# Side-chain replacements in a minibinder against a polyketide cyclase/dehydrase

Target, a polyketide cyclase/dehydrase from Thermomonosporaceae (possibly a single domain): MSRVAVSAQAVSTASAERLFAVLTDWPRHGEWMPFTRAEGGQGVGAELRGWTGIGPVGFLDTMVITEWTPGRRVAVRHTGRLVRGEAYFETAPLPAGGTVVWAERLELPLGPLGRAGWLLIGPLVRALMRLGLRRLARLAERDEGAAPPGRAR

Starting minibinder, 93 residues: SDLSYDEIFEKLRNGEISAEEFVDLILEKMFGDLDDDEDYDYDDDDEYKLYQYAKATMAAALLLFAKIVEASKGNEKVIQAAFVAIFNPMPVI

Computed backbone of the complex, before any changes:
């Protein structure tokens, strides 16, 4: 019914390919986003499962991969009851590193009430996405610093 | 401390810590490591404001959640409903 869009981006000294490798290593998701863990496959048609929670409570974010360009882009459709819509991550090269964009188009439940809830929570979601991408960038930079000489090519 | 998110939650549920202490512990665990690798250059006022906004907004959401946990007397169905109402739709990916 109602849809909202939210996005964030970050810049890194890590390559676009390294950013993509870390971002799609789903079991590492909790290293850059709080309260979360994820698992799943790779490539178009693969399923993903994410969990946001604390203690015994939380919710499941199920997805299917709808686009996959190795080293550059992954798009998903959220297929659950609570989190629904579309999302993507896209990396791109810079002269000395790369960028990553994270974009969500979410379907809101409850019509006007969902829109009111988004006014309160949406800015927090954007802030956490932005800060998560900064952590992702730092993780990718640390991984490159540990790589053997010549491996970056 | 070295407490996990789950351990902090159980301390709140069993009354060992207050809602306010729960919020402080969670925020430290959630945001504390971002300062370790932060550039000293906070000349970008937008970056500082984003960080402060996220901490303040999360603190308010966590406090509301924690107060409901206290009032629920450990009822997991109530706590689950509160968690979903406050934090959905926060996508994982």
């Amino acid at each position: 019914m109602s849809r909202v869009a939210v996005s964030a981006q970050a810049v890194s000294t890590a390559s676009a390919e390294r950013l993509f490798a870390v971002l799609t290593d789903w079991p590492r998701h909790g290293e850059w986003m709080p309260f979360t863990r994820a698992e799943g496959g790779q490539g178009v048609g693969a399923e993903l499962r994410g969990w946001t929670g604390i203690g015994p409570v939380g919710f499941l974010d199920t997805m299917v991969i709808t686009e996959w360009t190795p080293g550059r882009r992954v798009a998903v459709r959220h297929t659950g009851r609570l989190v629904r819509g579309e999302a993507y991550f896209e990396t791109a090269p810079l002269p000395a590193g790369g960028t990553v964009v994270w974009a969500e188009r979410l379907e809101l439940p409850l019509g006007p009430l969902g829109r009111a809830g988004w006014l309160l929570i949406g800015p927090l979601v954007r802030a956490l996405m932005r800060l998560g991408l900064r952590r992702l960038a730092r993780l990718a930079e640390r991984d490159e610093g540990a790589a053997p000489p010549g491996r970056a090519r | 401390s070295d407490l996990s998110y789950d351990e902090i939650f159980e301390k709140l549920r069993n009354g060992e810590i207050s809602a306010e202490e729960f919020v402080d512990l969670i925020l430290e665990k959630m945001f504390g490591d971002l300062d370790d690798d932060e550039d000293y250059d906070y000349d970008d006022d937008d970056e500082y404001k984003l960080y402060q906004y996220a901490k303040a907004t999360m603190a308010a959401a966590l406090l509301l959640f924690a107060k409901i946990v206290e009032a629920s007397k450990g009822n997991e169905k109530v706590i689950q409903a509160a968690f979903v109402a406050i934090f959905n739709p926060m996508p994982v990916i």

The site on the target included a strand and loop running from Thr52 to Phe59, with Phe35 nearby, and a helix bearing both nonpolar residues (Leu124, Ala127, Leu131) and arginines (Arg130, Arg134, Arg135). A further patch was formed by Trp26, His29, Leu48, Met63 and His78.

All structures and binding effects described here were computed rather than measured. Each design was compared with the reference, meaning the best design up to that point, initially the starting minibinder.

## Val92Thr

Introducing Val92Thr into the binder's C-terminal loop left its predicted affinity about the same. Threonine, similar in shape to valine, kept the backbone hydrogen bonds to target His29 and Asp61 and added hydrogen bonds to Trp51 and Thr52. These may only have repaid the cost of removing water from its hydroxyl. The replacement was not kept.

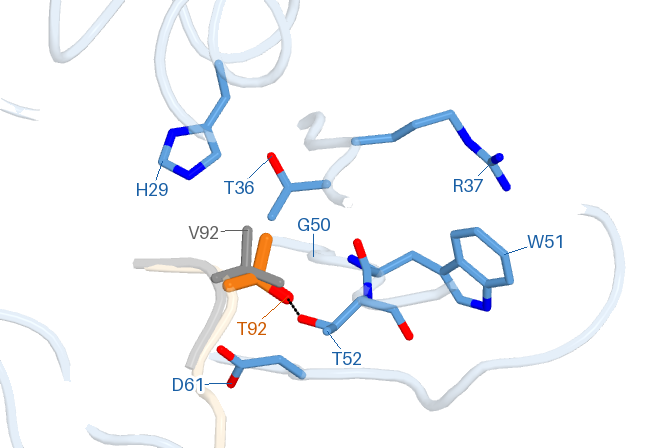
Val92Thr near target His29, Trp51, Thr52 and Asp61, with the old side chain gray, the new one orange and target residues blue. The close-ups each come from a single predicted structure, whose polar contacts are dashed; the discussion ignores those that don't recur across predictions.

## Phe83His

The Phe83His variant, altered in helix 4, underperformed the reference in predicted binding and was discarded. Phenylalanine had lain against target Thr52, Gly53, Ile54, Val57, Gly58 and Phe59, and histidine reached all but Ile54. Its polar ring probably suited this largely nonpolar surface less well.

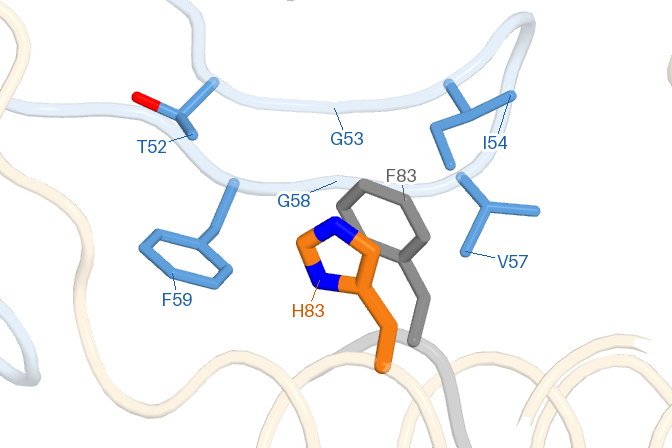
Phe83His with target Thr52 to Ile54 and Val57 to Phe59.

## Phe83Val

At the same position, Phe83Val left modelled binding essentially as it was. The smaller valine touched only target Val57, Gly58 and Phe59, suggesting that nonpolar character mattered more here than the area covered. The reference retained Phe83.

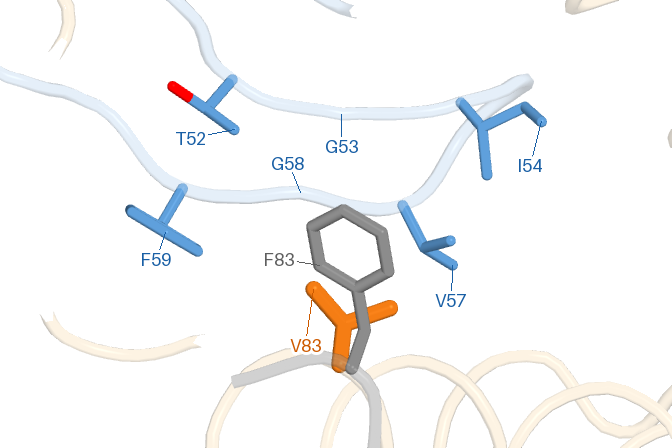
Phe83Val with target Thr52 to Ile54 and Val57 to Phe59.

## Gln80Glu

With Gln80Glu in helix 4, predicted engagement with the target weakened. Both side chains rested on target Val57, but glutamate lost the hydrogen bond to the Gly58 backbone. A likely cause is that a carboxylate, unlike an amide, cannot donate a hydrogen bond. Gln80 stayed.

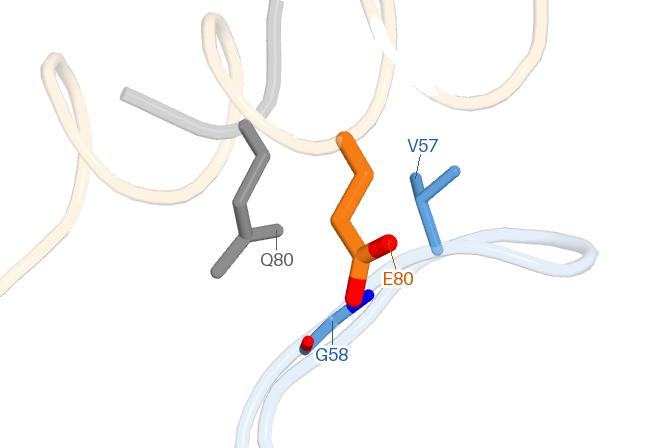
Gln80Glu beside target Val57 and Gly58.

## Ile26Met

Introducing Ile26Met into helix 2 made little difference to computed affinity. Isoleucine had packed against target Phe35, whereas methionine only grazed Phe35 and Ile54. Binder Phe87 gained a contact with Phe35, which may have compensated. The reference was unchanged.

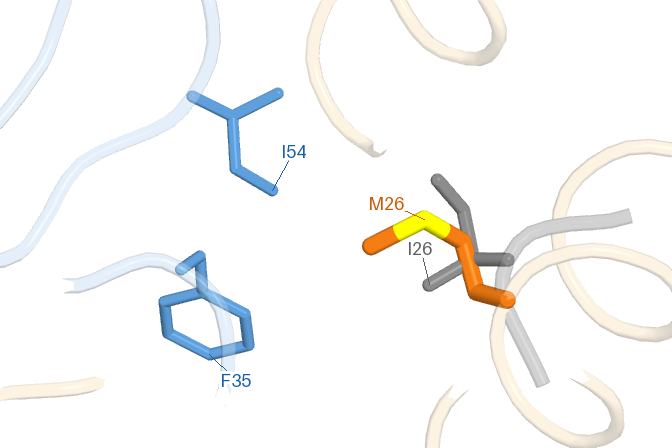
Ile26Met beside target Phe35 and Ile54.

## Tyr51Phe

The Tyr51Phe variant, altered in helix 3, outperformed the reference in predicted binding. Tyrosine had made only marginal contact with target Leu131, while phenylalanine packed against Ala127, Arg130 and Leu131. Removing the hydroxyl probably let the ring settle on the target helix without burying a polar group. This design became the reference.

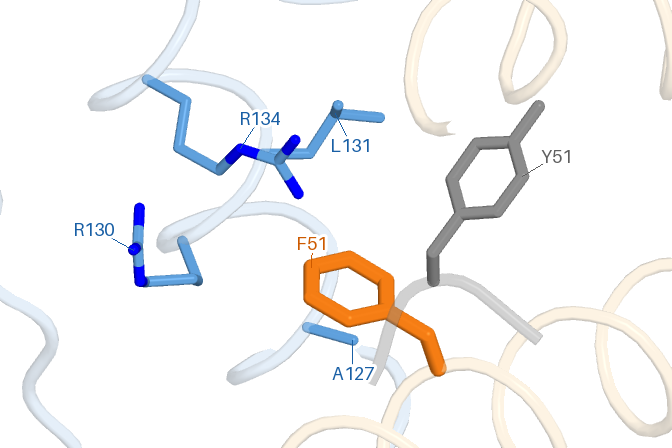
Tyr51Phe with target Ala127, Arg130, Leu131 and Arg134.

## Gln80Asn

A shorter amide in helix 4, Gln80Asn, left predicted binding much as it was. Asparagine preserved both the contact with target Val57 and the hydrogen bond to the Gly58 backbone, supporting the inference that this position benefited from a donor. It was not carried forward.

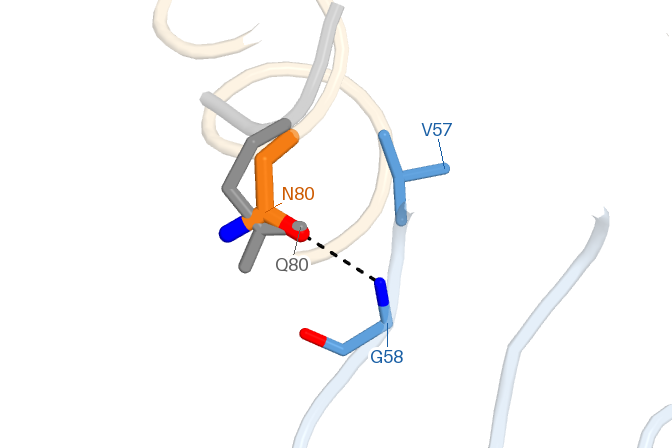
Gln80Asn beside target Val57 and Gly58.

## Pro89Phe

With Pro89Phe in the binder's C-terminal loop, modelled engagement with the target strengthened. Proline had scarcely reached target Ile121 and Val125, whereas phenylalanine packed against both and against Leu124. The larger ring plausibly covered this hydrophobic patch better, although contacts also shifted elsewhere, with binder Met58 gaining target Leu128. This design, which also carried Tyr51Phe, became the reference.

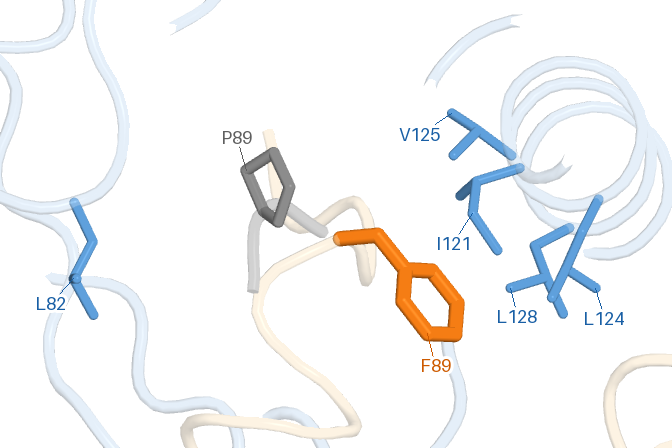
Pro89Phe with target Leu82, Ile121, Leu124, Val125 and Leu128.

## Ile93Glu

Introducing Ile93Glu at the binder's C-terminus decreased its predicted affinity. Isoleucine had nestled among target Trp26, His29, Leu48, Met63 and Val76, with its backbone hydrogen-bonded to His78. Glutamate kept only the His29 contact, probably because a charge was poorly accommodated in this mostly hydrophobic pocket. The replacement was rejected.

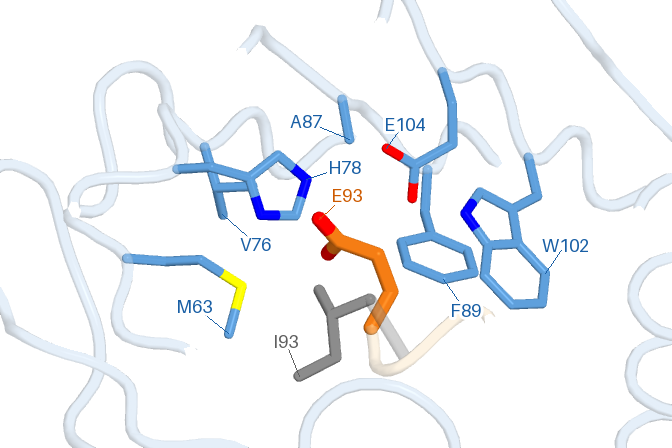
Ile93Glu with target Met63, Val76, His78 and Trp102.

## Ile93Asn

The Ile93Asn variant underperformed the reference in computed binding and was set aside. Asparagine made a backbone hydrogen bond to target His29 but lost isoleucine's packing and the bond to His78. Since asparagine is neutral, charge alone seemed not to explain this position's sensitivity.

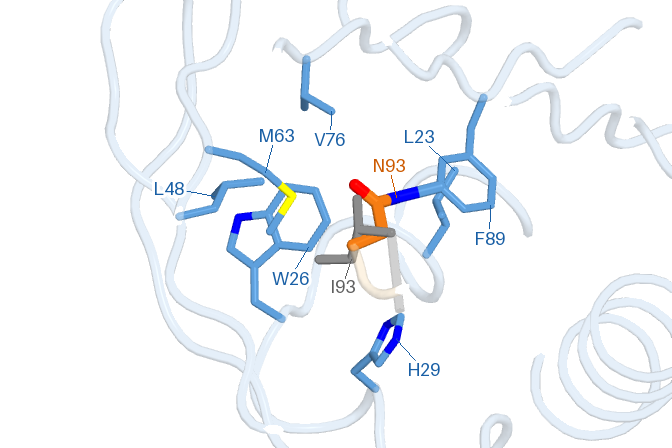
Ile93Asn with target Trp26, His29, Leu48, Met63 and Val76.

## Ile93Gln

A longer amide at the same position, Ile93Gln, weakened predicted binding. Glutamine touched the target's His29, Phe89 and Trp102 but did not recover isoleucine's other contacts. Together, the three polar replacements suggested that the pocket preferred a hydrophobic occupant. Ile93 was retained.

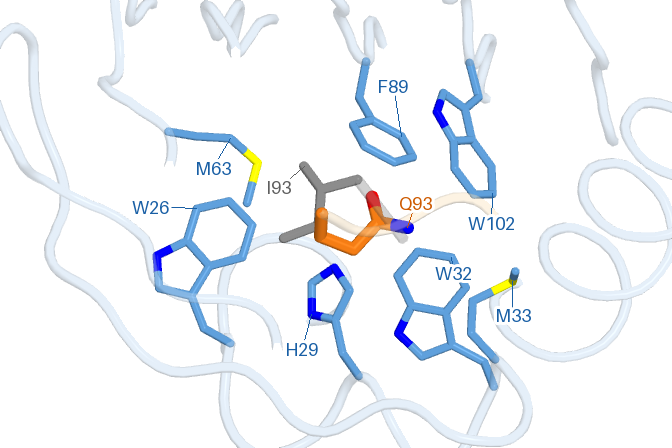
Ile93Gln with target Trp26, His29, Phe89 and Trp102.

## Glu76Asn

With Glu76Asn in helix 4, predicted engagement remained steady. Glutamate had leaned on target Pro56, while asparagine only brushed Pro56 and Val57, so that contact appeared to contribute little. The reference stood.

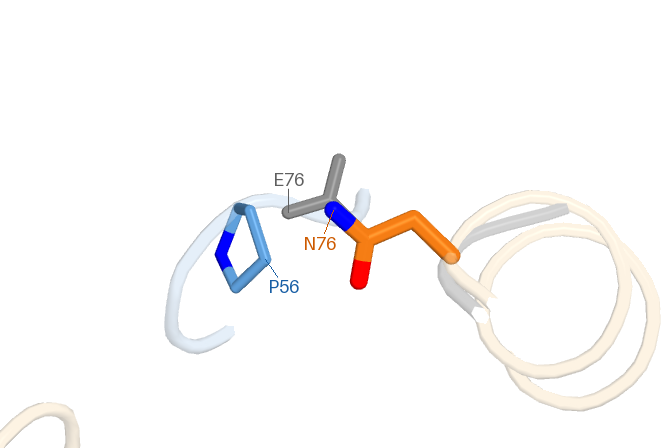
Glu76Asn beside target Pro56.

## Phe9Arg

Introducing Phe9Arg into helix 1 left modelled affinity roughly unchanged. Phenylalanine had covered target Ile54, Gly55 and Pro56. Arginine lay along Ile54, Pro56 and Val57 and hydrogen-bonded to the Ile54 backbone. This may have offset losses nearby, including the bond from binder Asp6 to target Gly55. The replacement was not adopted.

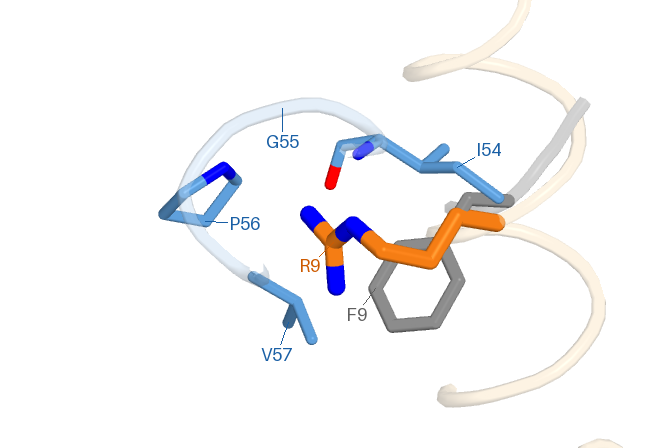
Phe9Arg with target Ile54, Gly55, Pro56 and Val57.

## Ala54Asp

The Ala54Asp variant, altered in helix 3, paralleled the reference in predicted binding. Aspartate exchanged alanine's contact with target Leu124 for one with Ala127 and a salt bridge to Arg130. Binder Asp33 and Asp37 meanwhile lost their respective bridges to target Arg135 and Arg134, possibly cancelling any gain. The binder kept Ala54.

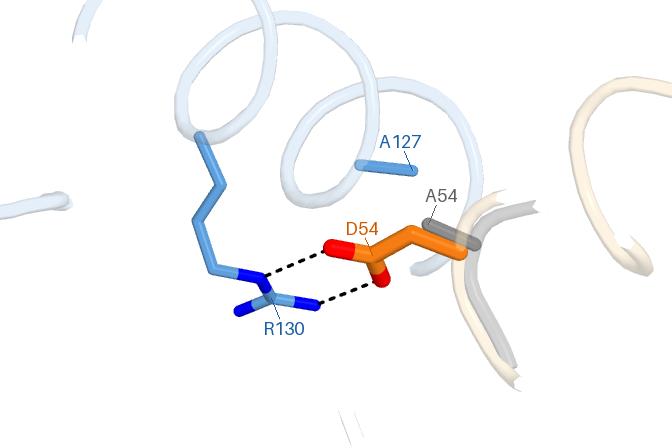
Ala54Asp near target Ala127 and Arg130, with the old binder superimposed on the new pose.

## Arg13Lys

A charge-preserving replacement in helix 1, Arg13Lys, left computed binding about where it was. Arginine had touched target Pro56, whereas lysine made no persistent contact, suggesting that this interaction was dispensable. The reference was unchanged.

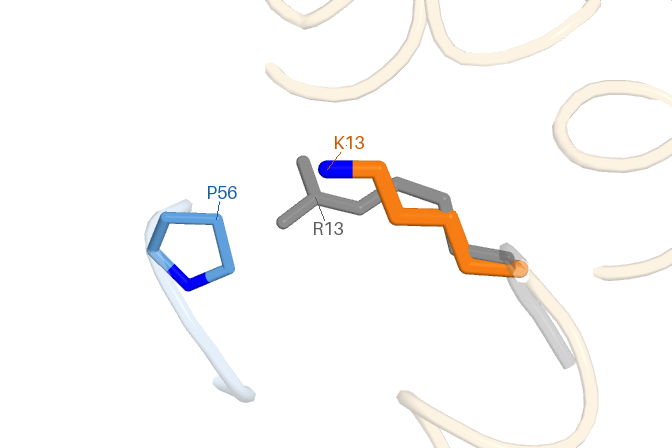
Arg13Lys beside target Pro56.

## Arg13Met

With Arg13Met, predicted engagement held steady. Methionine also lost the contact with target Pro56 and found no lasting alternative, so neither that contact nor the positive charge appeared important. Arg13 was retained.

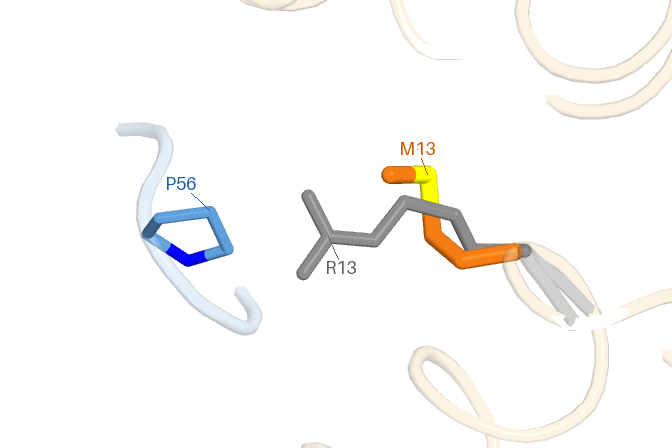
Arg13Met beside target Pro56.

## Final design: Tyr51Phe and Pro89Phe

The best design combined Tyr51Phe and Pro89Phe. It was predicted to bind far better than the starting minibinder, and its interface was modelled with confidence.

Final sequence: SDLSYDEIFEKLRNGEISAEEFVDLILEKMFGDLDDDEDYDYDDDDEYKLFQYAKATMAAALLLFAKIVEASKGNEKVIQAAFVAIFNFMPVI

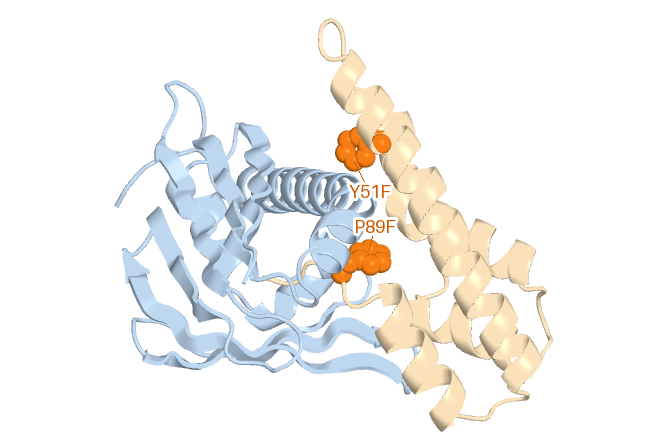
The final complex, with the target pale blue, the binder pale orange and the side chains from Tyr51Phe and Pro89Phe as orange spheres.

## What the predictions favored

The predictions favored hydrophobic packing along the target helix, with binder Phe51 against target Ala127, Arg130 and Leu131, and binder Phe89 against target Ile121, Leu124 and Val125. They also favored isoleucine at binder position 93 for the pocket around target Trp26 and Met63. Along the target's Thr52 to Phe59 segment, they preferred a nonpolar side chain at binder position 83 (phenylalanine or valine) and an amide at position 80 (glutamine or asparagine) to bond with the target's Gly58 backbone.

The binder replacements to avoid were polar or charged residues at position 93, histidine at 83 and glutamate at 80. Positions 9, 13, 26, 54, 76 and 92 tolerated the replacements tried, and new hydrogen bonds or a salt bridge among them brought no clear predicted gain.